# Reviewing a minibinder against a DUF86 domain-containing protein

A methionine projects from a helix of the target, a DUF86 domain-containing protein, into a cluster of aromatic side chains on the 63-residue starting binder. All structures and outcomes here are computed rather than measured, with each mutation's effect inferred from the predicted interface.

Target sequence: MEEGLIKITPNKEKAKSILKMVENTLDMIRIIDVSKFSSNITKEYYEIIRELISIVLLLDGYKTIGEGAHKKLIEYLESNYNQFGNYEILLIDDLRKIRNKIAYDGFFVKEEYIQRNLEDIQKIISKLKEIISKRIYKLD

Starting binder: MLTPEERELYRLFGEYAELYAELARAADPDDPDARERLESLSAFYAALSDAFAEDGPDGVLPR

The two are predicted to dock like this:
């Protein structure tokens, strides 16, 4: 079923703009106290990953819309980019669920969740940034 | 007793909180995820600004 995925014109300038915002946010996360901001940082990591996936889709000429748009982004990544293993896809989906709990239930994320998953989160982000960078900067 | 770097961070927290709030207000009404994300970013920097205002650099930075 193709519902919730629409074709759009790729837009490199929008991709660059969002990537700058992502990089600013990552720089801030790296310097603040994880123990004091663990739930905020977890939410931010998910939002960064979601935005980076959205840029990948944008550069591929697609956008997700409607109910479950975030989950559809993850499914698109899984179906179209084989450099993301099953564990990485499951981790992104876990972050999506945790972000929803934070947003709607006031769920507290312990620092240990971040410590346990940080290396894999950073690897996912690095892979996404590499895909995007190759599409933005290698066109000539 | 703030270092120049700590003073600059505090300024940036406040500046980014306001910037993202303004961008959220100007966001495309047909893209509610964009507005929501910008509001969330504004709230993130506002929380950092508030913590710094309350406890100084120790409220935000490690150690």
């Amino acid at each position: 079923m193709e519902e919730g995925l629409i074709k759009i014109t790729p837009n490199k300038e929008k991709a660059k703009s969002i990537l700058k915002m992502v990089e600013n946010t990552l720089d801030m996360i790296r310097i603040i106290d994880v123990s004091k901001f663990s739930s905020n940082i977890t939410k931010e990591y998910y939002e960064i990953i979601r935005e980076l996936i959205s840029i990948v889709l944008l550069l591929d000429g697609y956008k997700t819309i409607g109910e479950g748009a975030h989950k559809k982004l993850i499914e698109y990544l899984e179906s179209n980019y084989n450099q993301f293993g099953n564990y990485e896809i499951l981790l992104i989906d876990d972050l999506r669920k945790i972000r929803n709990k934070i947003a709607y239930d006031g769920f507290f994320v312990k620092e240990e969740y971040i410590q346990r998953n940080l290396e894999d989160i950073q690897k996912i982000i690095s892979k996404l940034k590499e895909i995007i960078s190759k599409r933005i900067y290698k066109l000539d | 007793m703030l270092t120049p770097e700590e003073r600059e961070l505090y300024r940036l927290f406040g500046e980014y909180a306001e910037l993202y709030a303004e961008l959220a207000r100007a966001a495309d009404p047909d893209d509610p995820d964009a507005r929501e994300r910008l509001e969330s970013l504004s709230a993130f920097y506002a929380a950092l600004s508030d913590a710094f205002a309350e406890d100084g650099p120790d409220g935000v930075l490690p150690r």

That methionine, target Met28, lies in a nonpolar strip with Met21, Ile31, Ile32 and Phe37, bordered by polar and charged residues. Mutations always belong to the binder, and each trial is compared with the parent sequence, the best design so far.

## Trial 1

With p.Phe13Met, p.Ala34Asp and p.Ala47Glu, the modelled interface improves. Binder Met13 still rests on target Met28, while binder Asp34 makes no stable contact. On the binder's second helix, Glu47 reaches farther than alanine and hydrogen-bonds to target Asn40. That bond may help, though its effect is not isolated. All three mutations are carried forward.

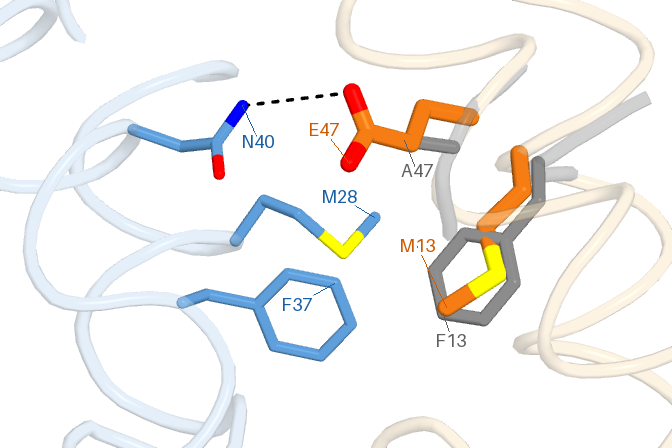
Mutations p.Phe13Met and p.Ala47Glu, with old side chains gray, new ones orange, and target Met28, Phe37 and Asn40 blue. In every panel, a dashed line is a polar contact in that particular model; only those that persist from model to model count as bonds in the text.

## Trial 2

The pair p.Tyr20Phe and p.Pro62Leu is disfavored by the calculation. Binder Phe20 retains contact with target Met21. In the binder's tail, Leu62 gains a backbone hydrogen bond to target Ile31 but loses proline's packing against target Ile32, possibly a poor exchange. The parent sequence stands.

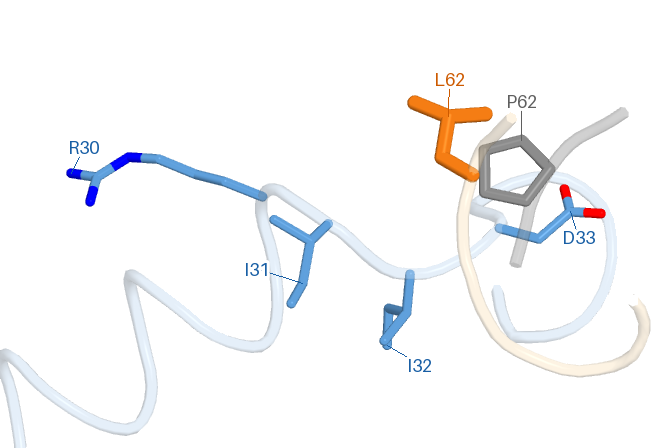
Mutation p.Pro62Leu beside target Ile31, Ile32 and Asp33.

## Trial 3

Combining p.Tyr20Phe, p.Leu41Tyr and p.Phe52Val is predicted to diminish binding sharply. Binder position 41 leaves target Met21 for Thr25 and hydrogen-bonds to target Glu51, while binder Arg37 loses its salt bridge to target Glu44. Contacts at binder positions 20 and 52 are unchanged, so the bulkier, more polar Tyr41 may be disturbing its neighbors.

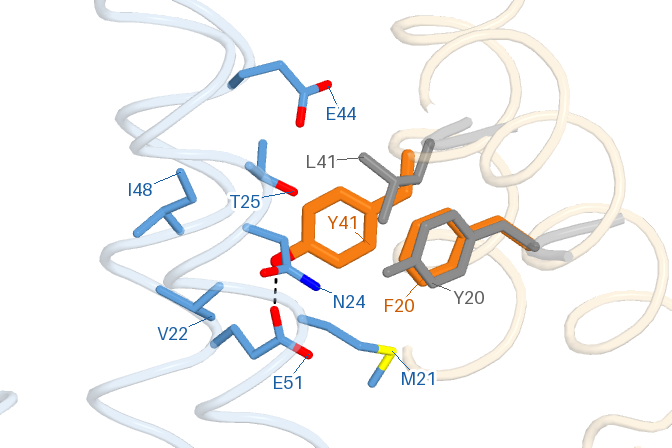
Mutations p.Leu41Tyr and p.Tyr20Phe near target Met21, Thr25 and Glu51.

## Trial 4

After p.Leu48Ala and p.Val60Ile, the modelled interface deteriorates severely. No reliable binding arrangement emerges, so the new contacts are unknown. In the parent sequence, binder Leu48 covers target Met28, Ile32 and Phe37, and binder Val60 also touches that phenylalanine. Alanine is plausibly too short to cover this patch.

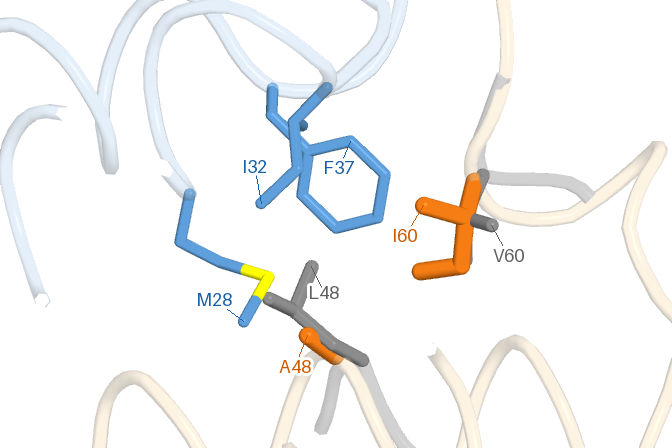
Mutations p.Val60Ile and p.Leu48Ala with target Met28, Ile32 and Phe37.

## Trial 5

The set p.Met13Phe, p.Leu41Phe and p.Tyr45Phe is strongly disfavored by the calculation. Binder Phe13 adds contact with target Ile32, which binder Phe44 loses. Binder Phe41 moves from target Met21 toward Thr25, Glu44, Glu47 and Ile48, and binder Phe45 cannot keep tyrosine's hydrogen bond to target Thr25. The cost cannot be assigned to one mutation.

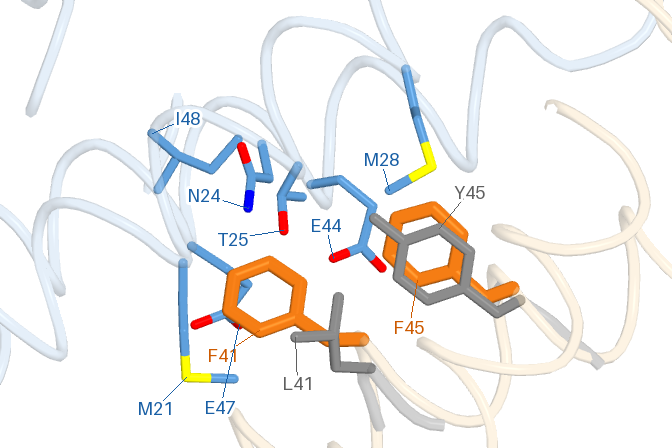
Mutations p.Leu41Phe and p.Tyr45Phe among target Met21, Thr25, Met28 and Glu44.

## Trial 6

Together, p.Tyr20Phe, p.Tyr45Phe and p.Phe52Leu greatly diminish predicted binding. The hydroxyl linking binder Tyr45 to target Thr25 is removed, and binder Phe52, which had no stable target contact, may have supported the fold. The complex is too uncertain to test either explanation.

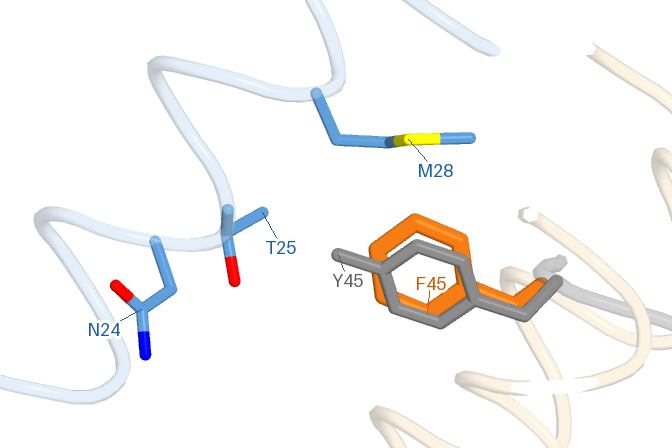
Mutation p.Tyr45Phe with target Asn24, Thr25 and Met28.

## Trial 7

Pairing p.Ala26Leu with p.Tyr45Phe is predicted to boost binding. Binder Phe45 stays against target Met28 without the hydrogen bond to target Thr25, so that bond appears dispensable here. Binder Leu26 makes no lasting contact, but Tyr16 and Tyr20 on the same helix gain hydrogen bonds to target Asn24. Both mutations enter the parent sequence.

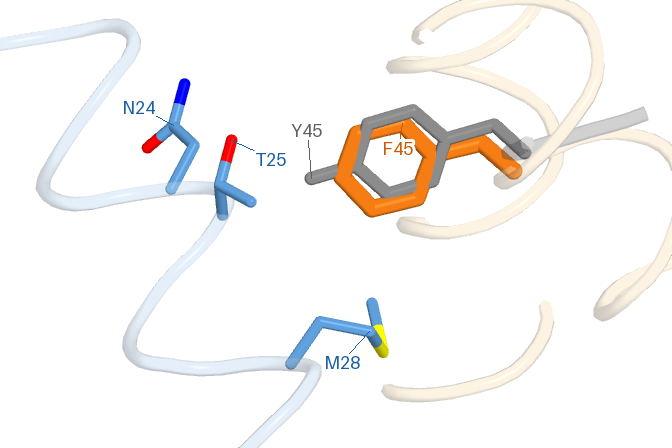
Mutation p.Tyr45Phe beside target Asn24, Thr25 and Met28.

## Trial 8

With p.Tyr16His, p.Glu47Met and p.Pro62Lys, the modelled interface deteriorates. The binder's smaller His16 loses packing against target Met28 and the hydrogen bond to target Asn24. Binder Met47 touches target Phe37 and Asn40 but gives up glutamate's hydrogen bond. New bonds from binder Lys62 to the backbone of target Arg30 and Ile31 apparently do not compensate.

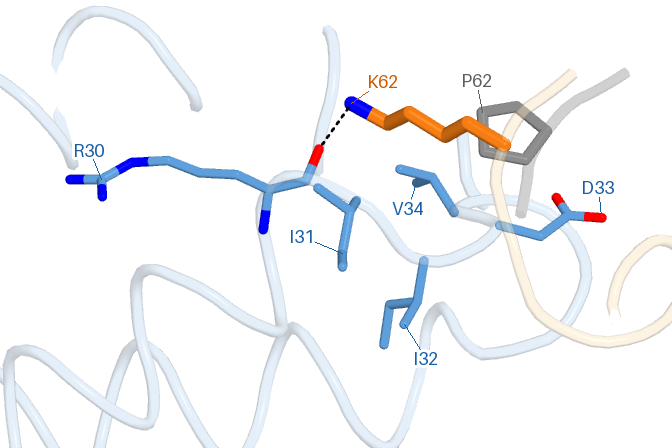
Mutation p.Pro62Lys near target Arg30, Ile31 and Ile32.

## Trial 9

Introducing p.Ser40Ala, p.Phe44Trp and p.Val60Ala is disfavored by the calculation. Binder Ala40 loses serine's hydrogen bond to target Lys43, and binder Ala60 keeps its backbone bond but no longer reaches target Phe37. Binder Trp44 trades target Ile29 and Asn40 for Thr25 and Met28. The binder shifts, perhaps to accommodate the larger ring.

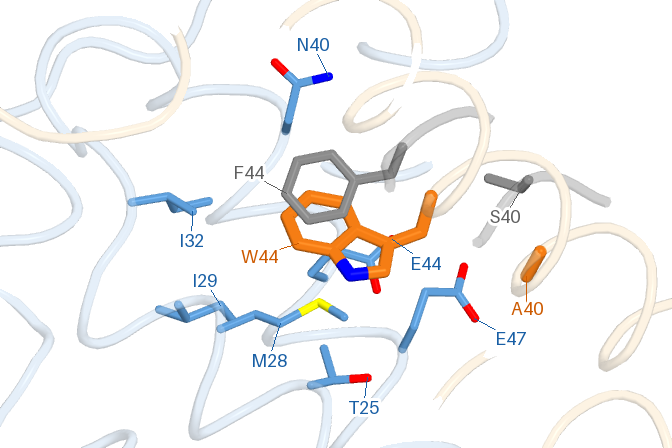
Mutations p.Phe44Trp and p.Ser40Ala near target Met28, Ile32, Glu44 and Glu47.

## Trial 10

Under p.Leu41Phe and p.Ala51Glu, the modelled interface deteriorates markedly. Binder Phe41 adds contact with target Val22, and binder Glu51 meets target Phe37. The binder repositions, and its Tyr16 and Tyr20 lose their hydrogen bonds to target Asn24. Placing a carboxylate against a nonpolar ring may contribute.

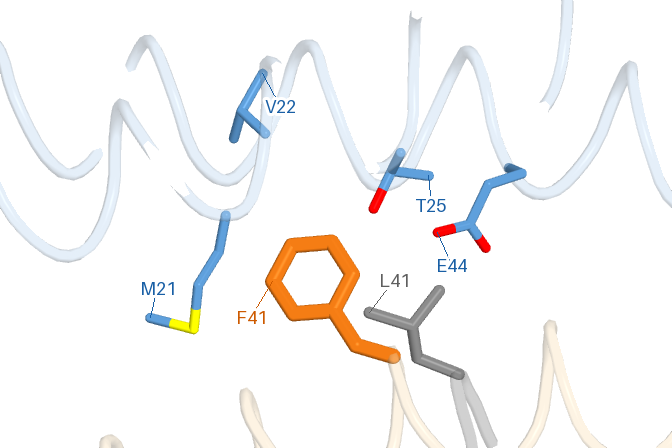
Mutation p.Leu41Phe beside target Met21, Val22 and Thr25.

## Trial 11

Mutations p.Phe44Asn, p.Glu47His and p.Ala51Met are predicted to diminish binding. Binder Asn44 hydrogen-bonds to target Glu44 but abandons target Ile29 and Ile32, while binder His47 only grazes target Asn40. Binder Met51 reaches target Phe37 in a shifted complex. The new polar bond seems a poor substitute for covering the isoleucines.

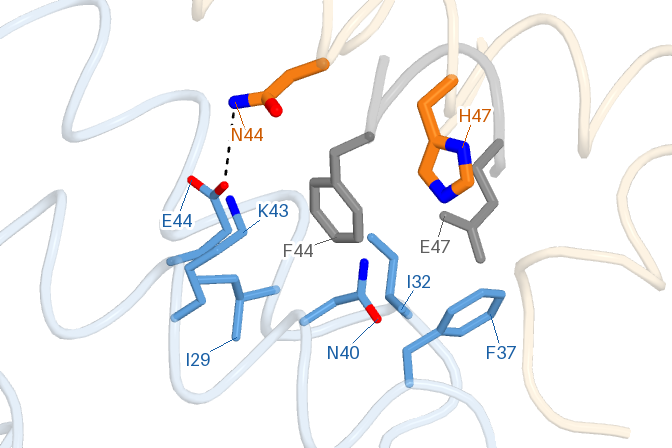
Mutations p.Phe44Asn and p.Glu47His with target Ile29, Ile32, Asn40 and Glu44.

## Trial 12

The combination of p.Leu41Phe and p.Phe45Tyr is disfavored by the calculation. Binder Phe41 keeps leucine's partners, target Met21 and Thr25. Binder Tyr45 hydrogen-bonds to target Thr25 and the adjacent backbone, but binder Tyr16 leaves target Met28 and binder Tyr20 loses its bond to target Asn24. Accommodating the hydroxyl may cost contacts elsewhere.

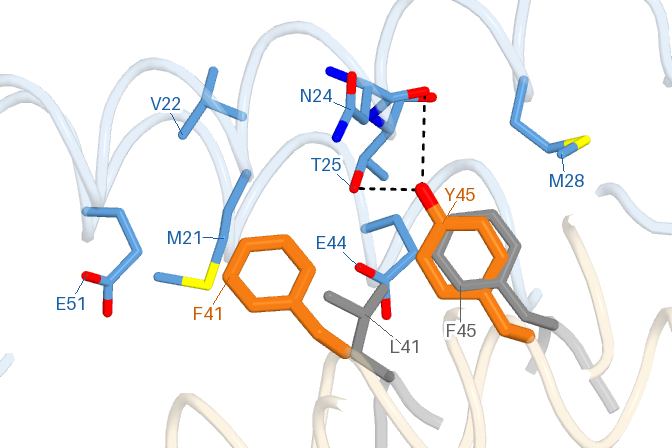
Mutations p.Phe45Tyr and p.Leu41Phe near target Met21, Asn24, Thr25 and Met28.

## Trial 13

With p.Tyr20Phe, p.Leu26Ala and p.Asp34Arg, predicted binding diminishes steeply. The binder cannot be placed reliably. Its Phe20 lacks the hydroxyl that bonded to target Asn24, while its positions 26 and 34 had no stable contacts to lose. The known contacts explain this result only partly.

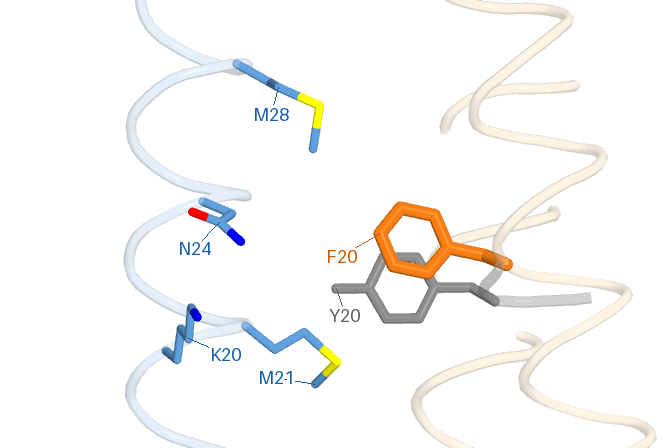
Mutation p.Tyr20Phe with target Met21 and Asn24.

## Trial 14

The set p.Leu9Phe, p.Glu15Arg and p.Leu41Phe is favored by the calculation. Binder Phe9 presents a broader surface to the same target residues, Met28 and Ile31, and binder Arg15 newly reaches target Asn24. Binder Phe41 keeps target Met21 and exchanges Thr25 for Glu51.

Along the binder's first helix, Leu12 gains target Asn24 and Asp27, while binder Tyr16 releases target Asn24 and Met28. Since p.Leu41Phe also appears in disfavored trials, its value probably depends on the accompanying mutations. All three are carried forward.

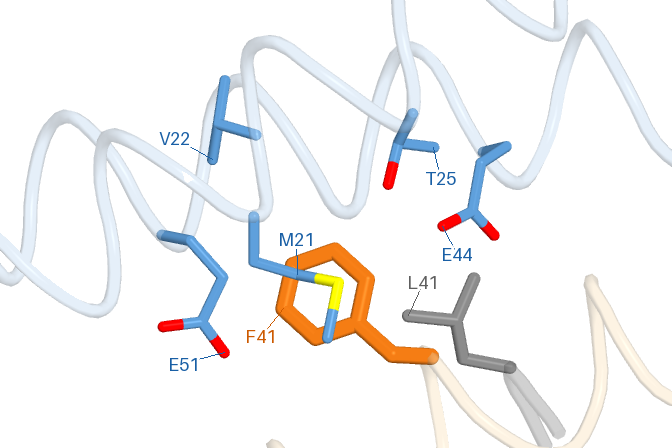
Mutation p.Leu41Phe beside target Met21, Thr25 and Glu51.

## Trial 15

After p.Leu26Ala, p.Phe41Leu and p.Glu47Met, the modelled interface deteriorates greatly. Binder Leu26 touches target Glu13 in the parent sequence, and alanine loses that contact. Binder Leu41 returns from target Glu51 to Thr25, and binder Met47 leans on target Phe37. The binder shifts and sheds its recent Leu12 contacts, suggesting that the replaced residues help maintain that arrangement.

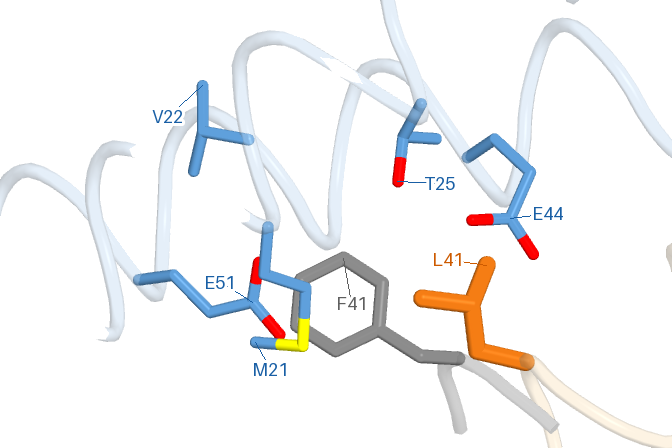
Mutation p.Phe41Leu beside target Met21, Thr25 and Glu51.

## Trial 16

Making p.Phe44Asp and p.Leu48Phe is predicted to diminish binding. Binder Asp44 forms a salt bridge with target Lys43, but sits near the like charge of target Glu44 and loses packing against target Thr25, Ile29 and Ile32. Binder Phe48 retains leucine's partners, making the aspartate the likelier liability.

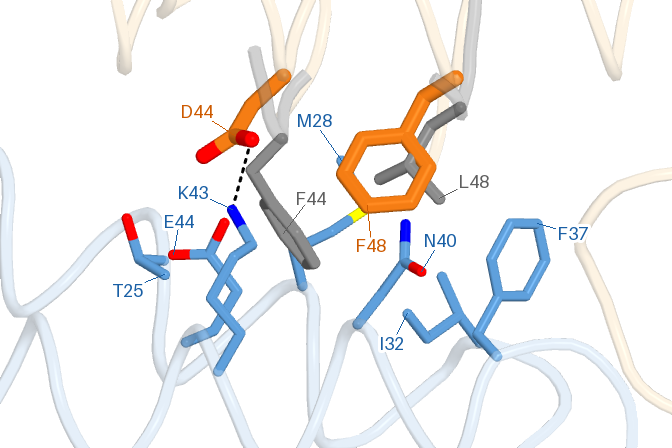
Mutations p.Phe44Asp and p.Leu48Phe among target Ile32, Phe37, Lys43 and Glu44.

## Trial 17

The variant carrying p.Glu8Val, p.Val60Tyr and p.Pro62Phe is disfavored by the calculation. Binder Val8 still touches target Ile31. Binder Tyr60 loses valine's backbone bond to target Asp33 and packing against target Phe37, while binder Phe62 leaves target Ile32 and Asp33 for Ile31. Bulky rings may keep the tail from lying close.

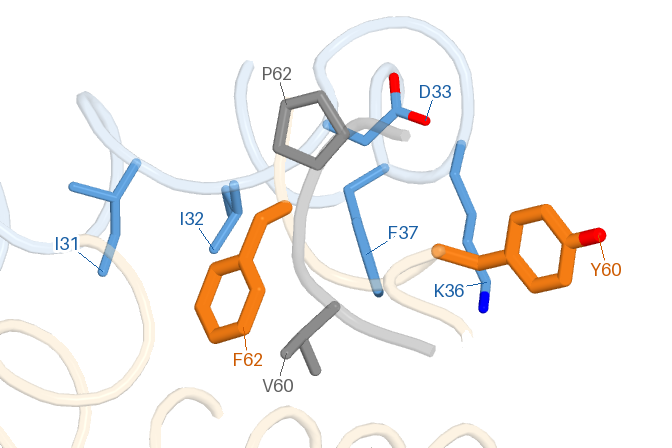
Mutations p.Pro62Phe and p.Val60Tyr near target Ile31, Asp33 and Phe37.

## Trial 18

With p.Phe45Thr and p.Leu48Phe, the modelled interface deteriorates. The binder's short Thr45 loses the ring's contacts with target Thr25 and Met28. Binder Phe48 keeps target Ile32 and Phe37 but, like binder Phe9, loses target Met28. Uncovering that methionine is a plausible cause.

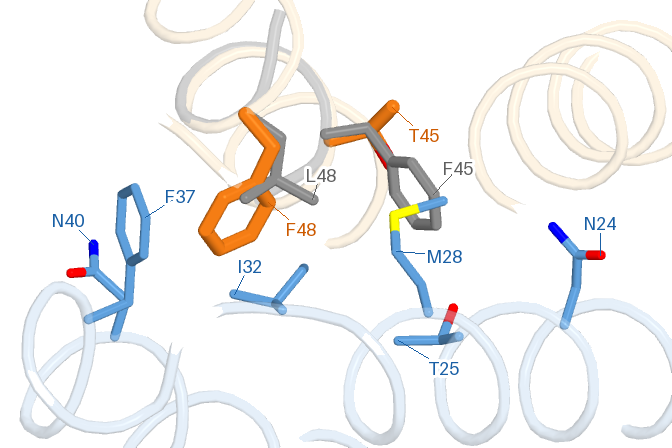
Mutations p.Leu48Phe and p.Phe45Thr with target Thr25, Met28, Ile32 and Phe37.

## The resulting design

The best design comes from trial 14. It combines the mutations of trials 1, 7 and 14, and its confidently modelled interface is greatly improved over the start.

Final binder: MLTPEEREFYRLMGRYAELYAELARLADPDDPDDRERLESFSAFFAELSDAFAEDGPDGVLPR

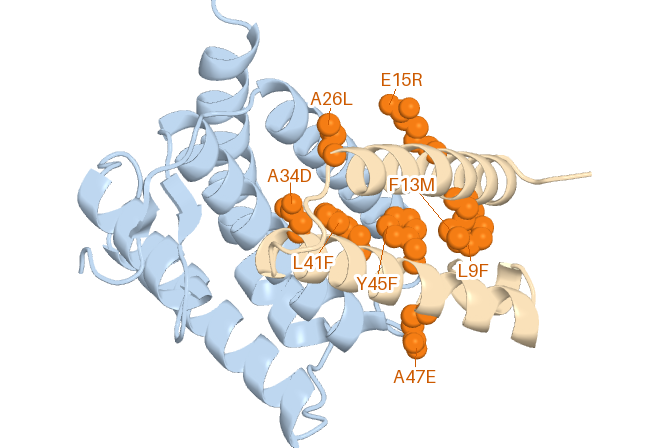
The final complex, with the target pale blue, the binder pale orange and side chains that differ from the start as orange spheres.

## What this target wants from a binder

The predictions favor nonpolar cover around target Met28, supplied by binder Phe9, Leu12, Met13, Phe45 and Leu48. Binder Phe44 extends that cover over target Ile29 and Ile32, while binder Tyr16, Leu19, Leu23 and Phe41 surround target Met21. Phenylalanine at binder positions 41 and 45 is favored only in some combinations. In the binder's tail, compact Val60 and Pro62 are preferred, with a backbone bond from the valine to target Asp33.

Complementary charges line the modelled rim: binder Glu22, Asp34 and Arg37 pair with target Lys20, Lys14 and Glu51, respectively. Binder Asp31 and Asp33 meet target Lys63, and binder Glu36 meets target Arg50 and Arg99.

The calculation disfavors binders with small residues at 45 or 48, polar residues or tryptophan at 44, or aromatic rings at 60 and 62. Every variant replacing binder Tyr20 or Glu47 also fares worse. Because the mutations come in groups, these preferences remain inferences about each position.